User: The target is a cyclic nucleotide-binding domain-containing protein from Flavobacteriales.

Target sequence: MSEIFKRYFQNALPGLTEEKFSLILEKSTLIRLQRKEVICRQGDICTSKIFVSKGLLRNYSTSEDGNEHILQFVNEMSWTTDPESFYNNTSSKLTIEALEPSEIFAFNLNDFNQLRDEIPTLSIFIEELLTRKSMEINNRLLVNISSTPEDKYLHFVKNHPDLLSRVPLHMIASYLGMSRETLSRVRRQILKTV

Starting nanobody: DVQLVESGGGLVQAGGSLRLSCAASGFTFEIIRLYWGRQAPGKGREWVSGISWRGGKTAYAKSVKGRFTISRDNAKNTLYLQMNNLKPEDTALYYCARQNPSRPNKWYWGQGTQVTVSS

This is the structural model for those sequences.
């Protein structure tokens, strides 16, 4: 049992009893992933809501020409899924892949809904997480539309300082919507001024 | 700097009512869930009630469900706890709590307001 998983819920859910934590654990499935292993493949139905207790995942879409477009990096103590696929039981638009050896806890939809019903503080917490995710997505869209490559890079470093050493440069460039060459130039310019 | 200031406590007879307030001060509207907790003399902390940021979802400890009502006024950054049919066992220091939005595993608590219920 991951101590990180237990502490996460104990910290997030005031008054969480051992009995209610045991129910959360019982409804979850611990999965260990090696680098490059996939938990949800584009085209399949994504049946899991995923909590990362150790490691690093990415979500990406592969276009017709074979190019990968990275939507999200998912580090420790973070959640991910393809919401359209997970909630509507439709074909996923995303592949979810481990970038390093990872431990995740997976929940199917029925079990996740049962937990929210039985633990009202969990339902309150999930509403907050979804709202914060919506705000994050809107801000990221604004940055993509209106910011210079330099500002995109600075925003990334400020918000994701641990990812610079964990993620290849070409993936960061994809995430920021710029070429690898542009990102390399921007990094050199910023390092020179600092 | 975020601060939480509770008020509205006092001495009340059993069966009576009190309304507690928690004023949040510091920077701005944040999307936050809020809680009331309490600590009786010689006992550990006990959560009492929680509310989502829009107020649409609430939760109550079994010992207070049906007697206490949590609410919030986001325009005033104020959290409320209406306590009805108070019992001597409700005697405690009542405090509000919120998660730190910049450090999500950290919680802020207020100093608390004393509620004493006489028989």
């Amino acid at each position: 049992m991951s101590e990180i998983f237990k502490r996460y819920f104990q910290n997030a859910l005031p008054g969480l009893t051992e009995e209610k934590f045991s129910l959360i654990l019982e409804k979850s499935t611990l999965i260990r992933l090696q680098r490059k292993e996939v938990i949800c493949r584009q085209g399949d139905i994504c049946t899991s809501k995923i909590f990362v207790s150790k490691g690093l995942l990415r979500n990406y879409s592969t276009s017709e020409d074979g190019n990968e477009h990275i939507l999200q990096f998912v580090n420790e103590m973070s959640w991910t899924t393809d919401p359209e696929s997970f909630y509507n039981n439709t074909s996923s638009k995303l592949t979810i892949e481990a970038l390093e050896p990872s431990e995740i806890f997976a929940f199917n939809l029925n079990d996740f809904n049962q937990l929210r019903d039985e633990i009202p503080t969990l339902s309150i917490f999930i509403e907050e997480l979804l709202t914060r995710k919506s705000m994050e997505i809107n801000n990221r869209l604004l940055v993509n539309i209106s910011s210079t490559p330099e500002d995109k890079y600075l925003h990334f470093v400020k918000n994701h300082p641990d990812l610079l050493s964990r993620v290849p440069l070409h993936m960061i460039a994809s995430y920021l919507g710029m070429s690898r060459e542009t990102l390399s130039r921007v990094r050199r310019q910023i390092l020179k001024t600092v | 700097d975020v601060q939480l200031v509770e008020s509205g406590g006092g001495l009340v007879q059993a069966g009576g009512s009190l309304r507690l307030s928690c004023a949040a001060s510091g920077f701005t509207f944040e999307i936050i869930r809020l809680y009331w907790g309490r600590q009786a003399p010689g006992k550990g902390r006990e959560w009492v009630s929680g509310i989502s940021w829009r107020g649409g979802k609430t939760a109550y400890a079994k010992s207070v469900k049906g007697r206490f009502t949590i609410s919030r006024d986001n325009a005033k950054n104020t959290l409320y706890l209406q306590m009805n049919n108070l019992k001597p066992e409700d005697t405690a220091l009542y405090y509000c709590a919120r998660q730190n939005p910049s450090r999500p595993n950290k919680w802020y608590w207020g100093q608390g307001t004393q509620v004493t219920v006489s028989s």

Every structure and binding effect discussed here is predicted by computation, not measured.

In round 1, what does Y35W do to the binder?

Model: Y35W reduces predicted binding relative to the starting design, which remains the reference, the best design so far. Y35, in CDR1, rests against target P14, a favorable pairing of aromatic ring and proline. Tryptophan may be too bulky, but the variant has no reliable pose to confirm that.

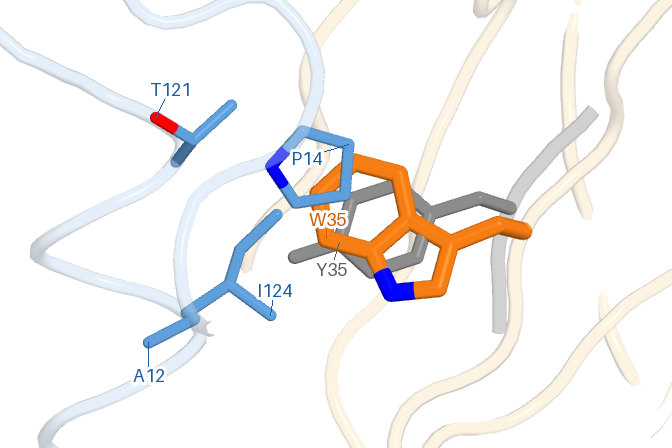
Y35W near target A12, P14, T121 and I124, with the old side chain gray, the new one orange and target residues blue. These views use one predicted model apiece and draw its polar contacts as dashes; a bond that most other predictions lack is treated as absent in the text.

User: What about Y35H+W107N in round 2?

Model: The predicted effect of Y35H+W107N is strongly negative. Both original rings touch target P14, and W107, in CDR3, also hydrogen-bonds to the backbone of target N11. Smaller polar residues probably cover the proline poorly, though the new contacts are uncertain and neither edit can be blamed alone.

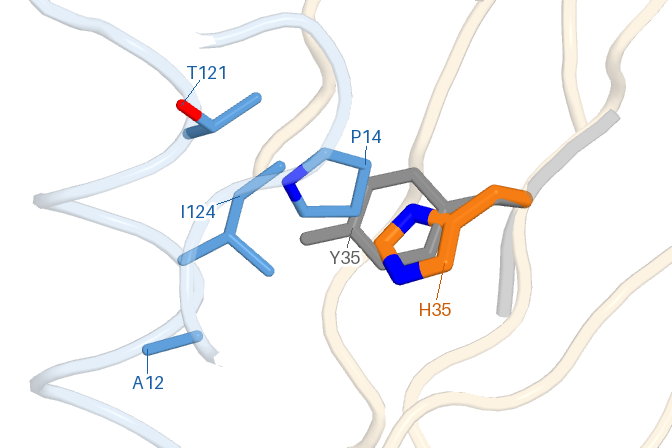
Y35H with target A12, P14, T121 and I124.

User: Round 3 tries S52K. What happens?

Model: S52K is expected to hurt badly. S52, in CDR2, hydrogen-bonds to target E127. Lysine could in principle pair with that glutamate, but no dependable complex emerges, suggesting too little room for a long side chain.

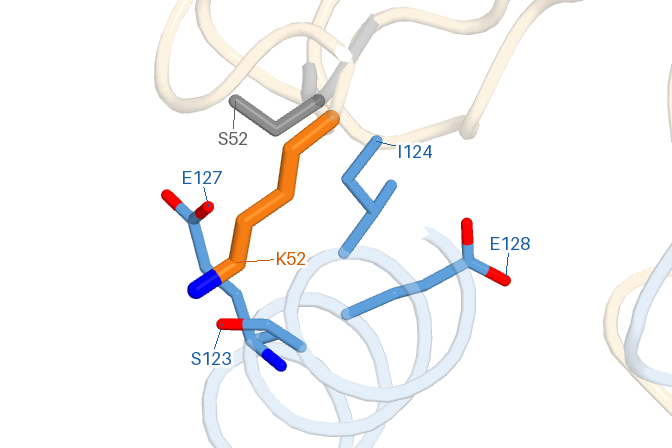
S52K laid onto the reference pose, beside target S123, I124, E127 and E128.

User: And R33F+K57L in round 4?

Model: R33F+K57L greatly reduces predicted binding. Binder R33 forms a salt bridge and a backbone hydrogen bond with target E128, bonds to the backbone of A12, and touches I124 and F125. Binder K57 lies against target S123 and E127, near the similarly charged R116. Losing the arginine's polar contacts may outweigh any relief of repulsion, but the edits come together and their pose is unresolved.

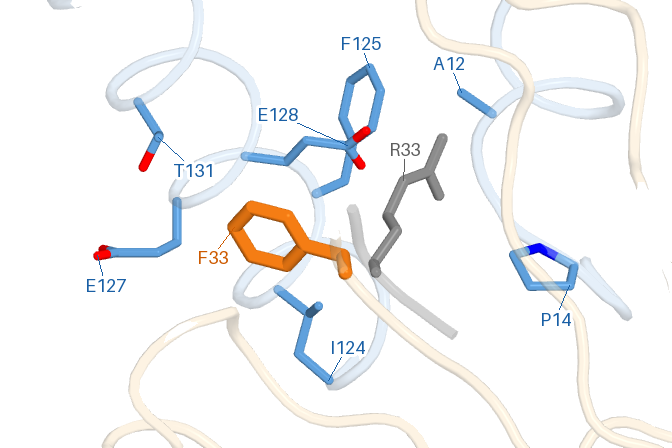
R33F among target A12, P14, I124, F125, E127, E128 and T131.

User: How does Y35L fare in round 5?

Model: Y35L has a large negative predicted effect. Leucine is hydrophobic but lacks the flat face that tyrosine offers target P14. With no trustworthy pose, a need for that ring is only an inference.

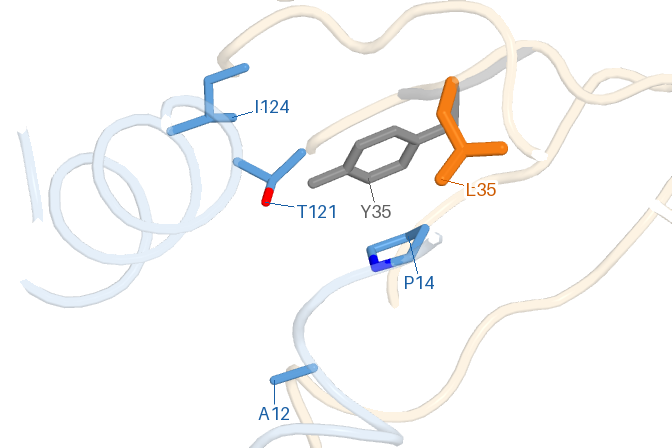
Y35L overlaid on the reference pose, with target A12, P14, T121 and I124.

User: What does I32V do in round 6?

Model: I32V is expected to hurt. Binder I32 only grazes target E128 and R132, and the variant cannot be placed reliably, so the contacts do not explain the result.

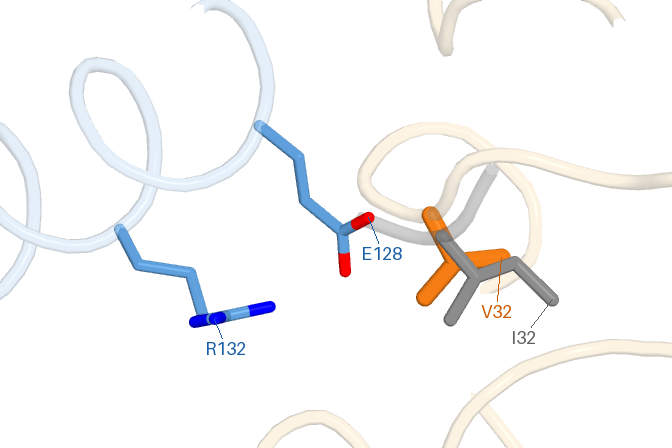
I32V beside target E128 and R132.

User: Round 7 is Y35I+A59L. What is predicted?

Model: With Y35I+A59L, predicted binding is sharply reduced. The pair removes the ring next to target P14 and enlarges the small CDR2 residue touching target P120. Lost packing, crowding or both could be responsible, as the new arrangement is uncertain.

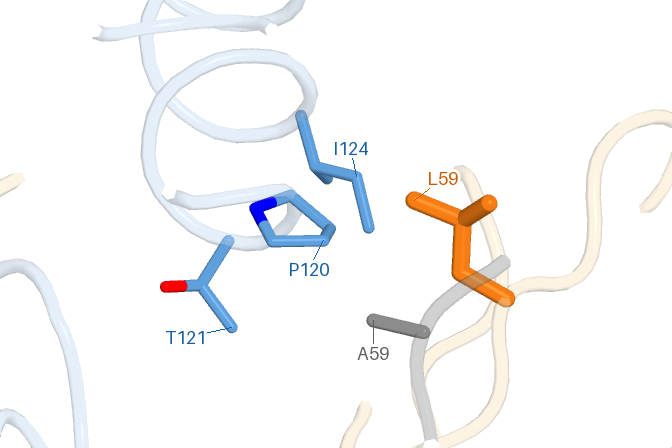
A59L with target P120, T121 and I124.

User: What about R33Q in round 8?

Model: The predicted effect of R33Q is negative. Glutamine can hydrogen-bond, but it cannot form the salt bridge to target E128 and has less reach toward A12 and F125. Those contacts plausibly go unreplaced, although no clear pose shows it.

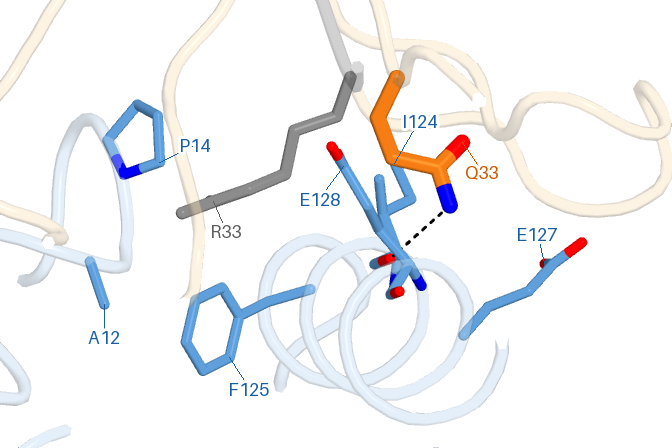
R33Q among target A12, P14, I124, F125, E127 and E128.

User: And S52Q in round 9?

Model: S52Q reduces predicted binding substantially and leaves the binding geometry undetermined. Like serine, glutamine could donate a hydrogen bond to target E127, so size seems the likelier problem.

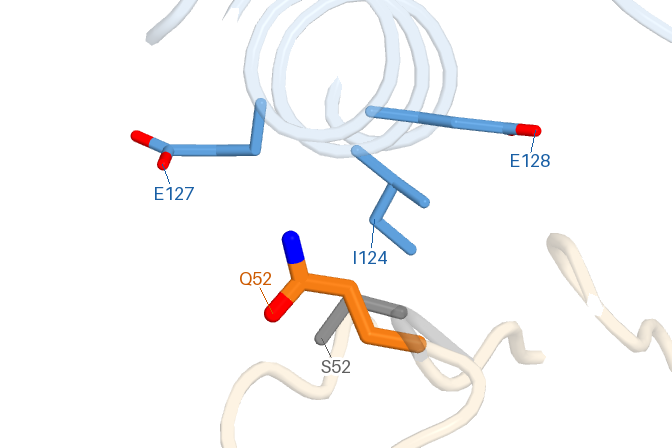
S52Q near target I124, E127 and E128.

User: How does I32F+W107L do in round 10?

Model: I32F+W107L is expected to hurt severely. Leucine cannot reproduce the tryptophan's hydrogen bond to target N11 or its broad face against P14, while phenylalanine adds bulk at a marginal contact. No credible pose results, and each edit's share is unknown.

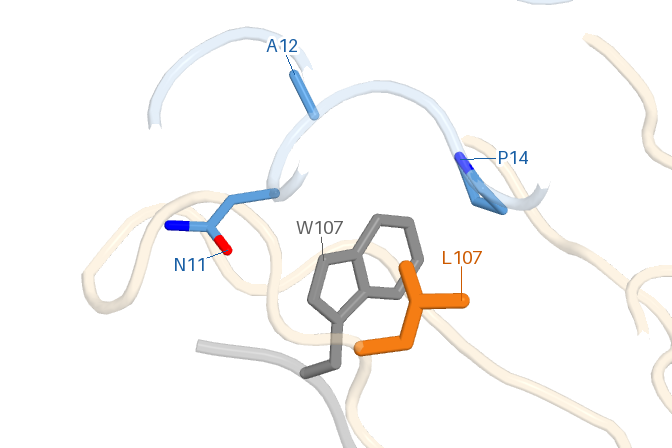
W107L superimposed on the reference pose, with target N11, A12 and P14.

User: What comes of A59S in round 11?

Model: A59S has a strongly negative predicted effect, so the starting design is still the reference. The alanine's methyl group meets target P120, where a hydroxyl may be costly to bury. Without a reliable pose, the size of the loss is unexplained.

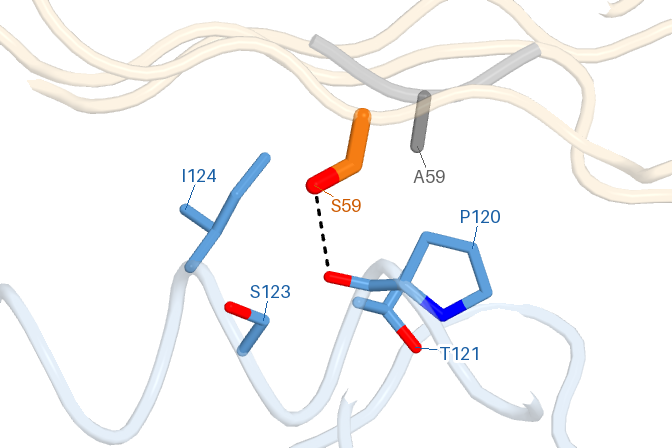
A59S beside target P120, T121, S123 and I124.

User: And W53L in round 12?

Model: W53L greatly improves predicted binding and becomes the reference. In CDR2, W53 touches and hydrogen-bonds to target T131. Leucine gives up the bond but nestles against target E127, E128 and T131, perhaps fitting this helix better than the bulky ring does. Nearby, binder S52 now rests on target I124 instead of bonding to E127.

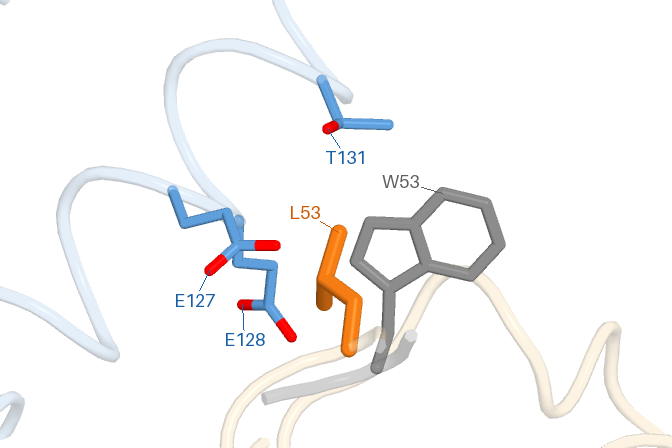
W53L with target E127, E128 and T131.

User: Round 13 adds S52M to that reference. What happens?

Model: S52M is expected to hurt considerably and is dropped. Methionine trades serine's contact with target I124 for E127 and E128. Binder I31 and Y35 gain contacts with target R132 and T121, respectively. However, binder R33 loses its backbone bond to target E128, binder W47 leaves target G15, and binder L53 leaves target E127. The longer side chain appears to shift the whole interface.

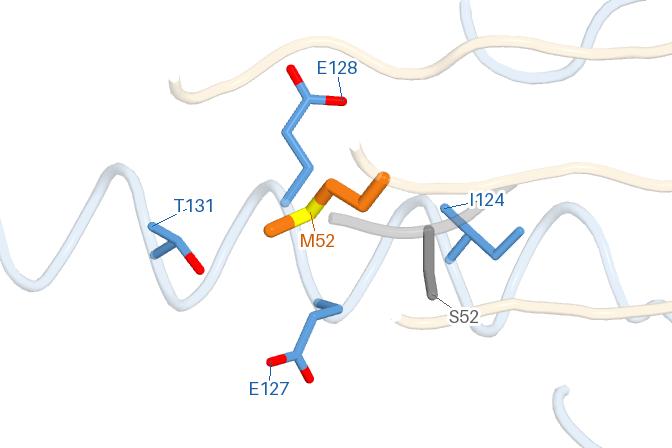
S52M among target I124, E127, E128 and T131.

User: What does S52Q do in round 14, with L53 present?

Model: S52Q again leaves predicted binding much reduced, so serine stays. No convincing pose replaces its fit against target I124, consistent with a space too tight for longer residues.

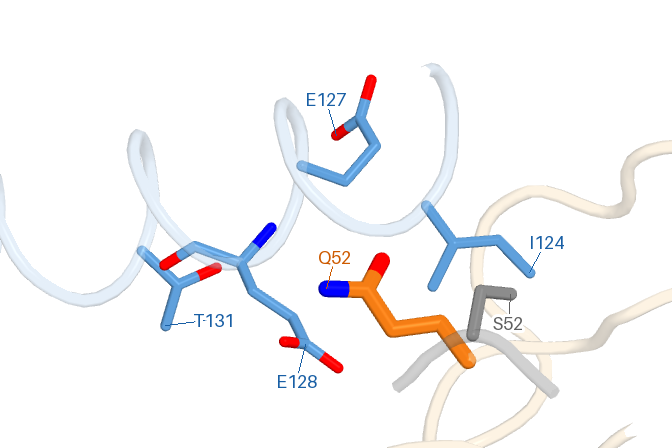
S52Q with target I124, E127, E128 and T131.

User: What about R33G+N105I in round 15?

Model: The predicted effect of R33G+N105I is positive, and both edits join W53L in the reference. Glycine keeps the backbone hydrogen bond to target E128. It loses the arginine's side-chain contacts, including the salt bridge, but also removes a positive charge near target R132. In CDR3, N105 only brushes target N11, whereas I105 bonds to it through the backbone and sits against target Y8, A12 and F125.

Elsewhere, binder Q99 takes over the bond to target A12 and touches F125, and binder Y35 reaches target I124, while binder L53 loses contact with target E128. Removing the arginine may let CDR3 settle onto this hydrophobic patch, but neither edit is tested alone.

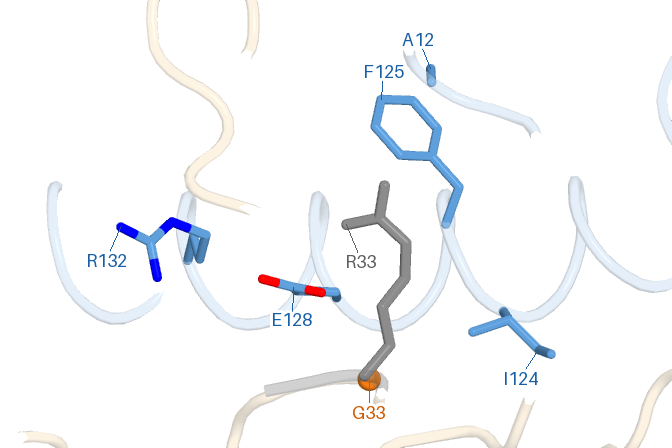
R33G near target A12, I124, F125, E128 and R132.

User: Which design is best overall?

Model: It is R33G+W53L+N105I, with a confidently modelled interface and predicted binding greatly improved over the start.

Its sequence: DVQLVESGGGLVQAGGSLRLSCAASGFTFEIIGLYWGRQAPGKGREWVSGISLRGGKTAYAKSVKGRFTISRDNAKNTLYLQMNNLKPEDTALYYCARQNPSRPIKWYWGQGTQVTVSS

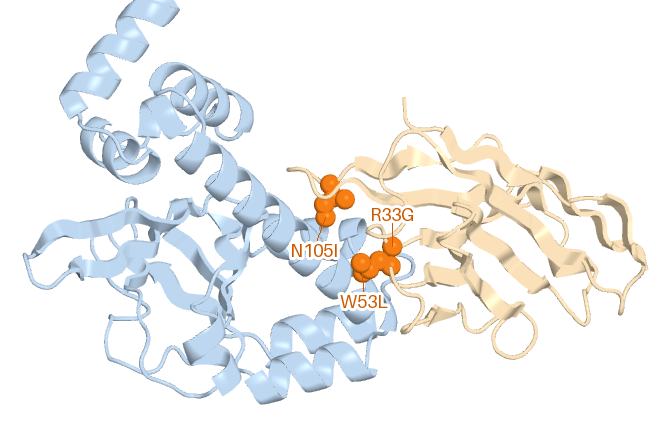
The whole final complex, with the target pale blue, the binder pale orange and side chains that differ from the start as orange spheres.

User: What does this target want from a binder?

Model: The predictions favor aromatic binder residues Y35, W47 and W107 around target P14, with W107 also bonding to the backbone of target N11. Along the target helix from P120 to T131, they favor compact binder side chains: alanine at 59, serine at 52, and leucine over tryptophan at 53. They also favor hydrophobic binder I105 against target Y8, A12 and F125, paired with binder G33. In that design, binder Q99 bonds to target A12, and binder R103 to target N75, E76 and S78, though neither position is tested by an edit.

The predictions disfavor long side chains at binder position 52, serine at 59, valine at 32, and every tried replacement of Y35. Replacing W107 looks risky, on evidence from paired edits only. Binder R33 appears dispensable only when other residues take over its contacts.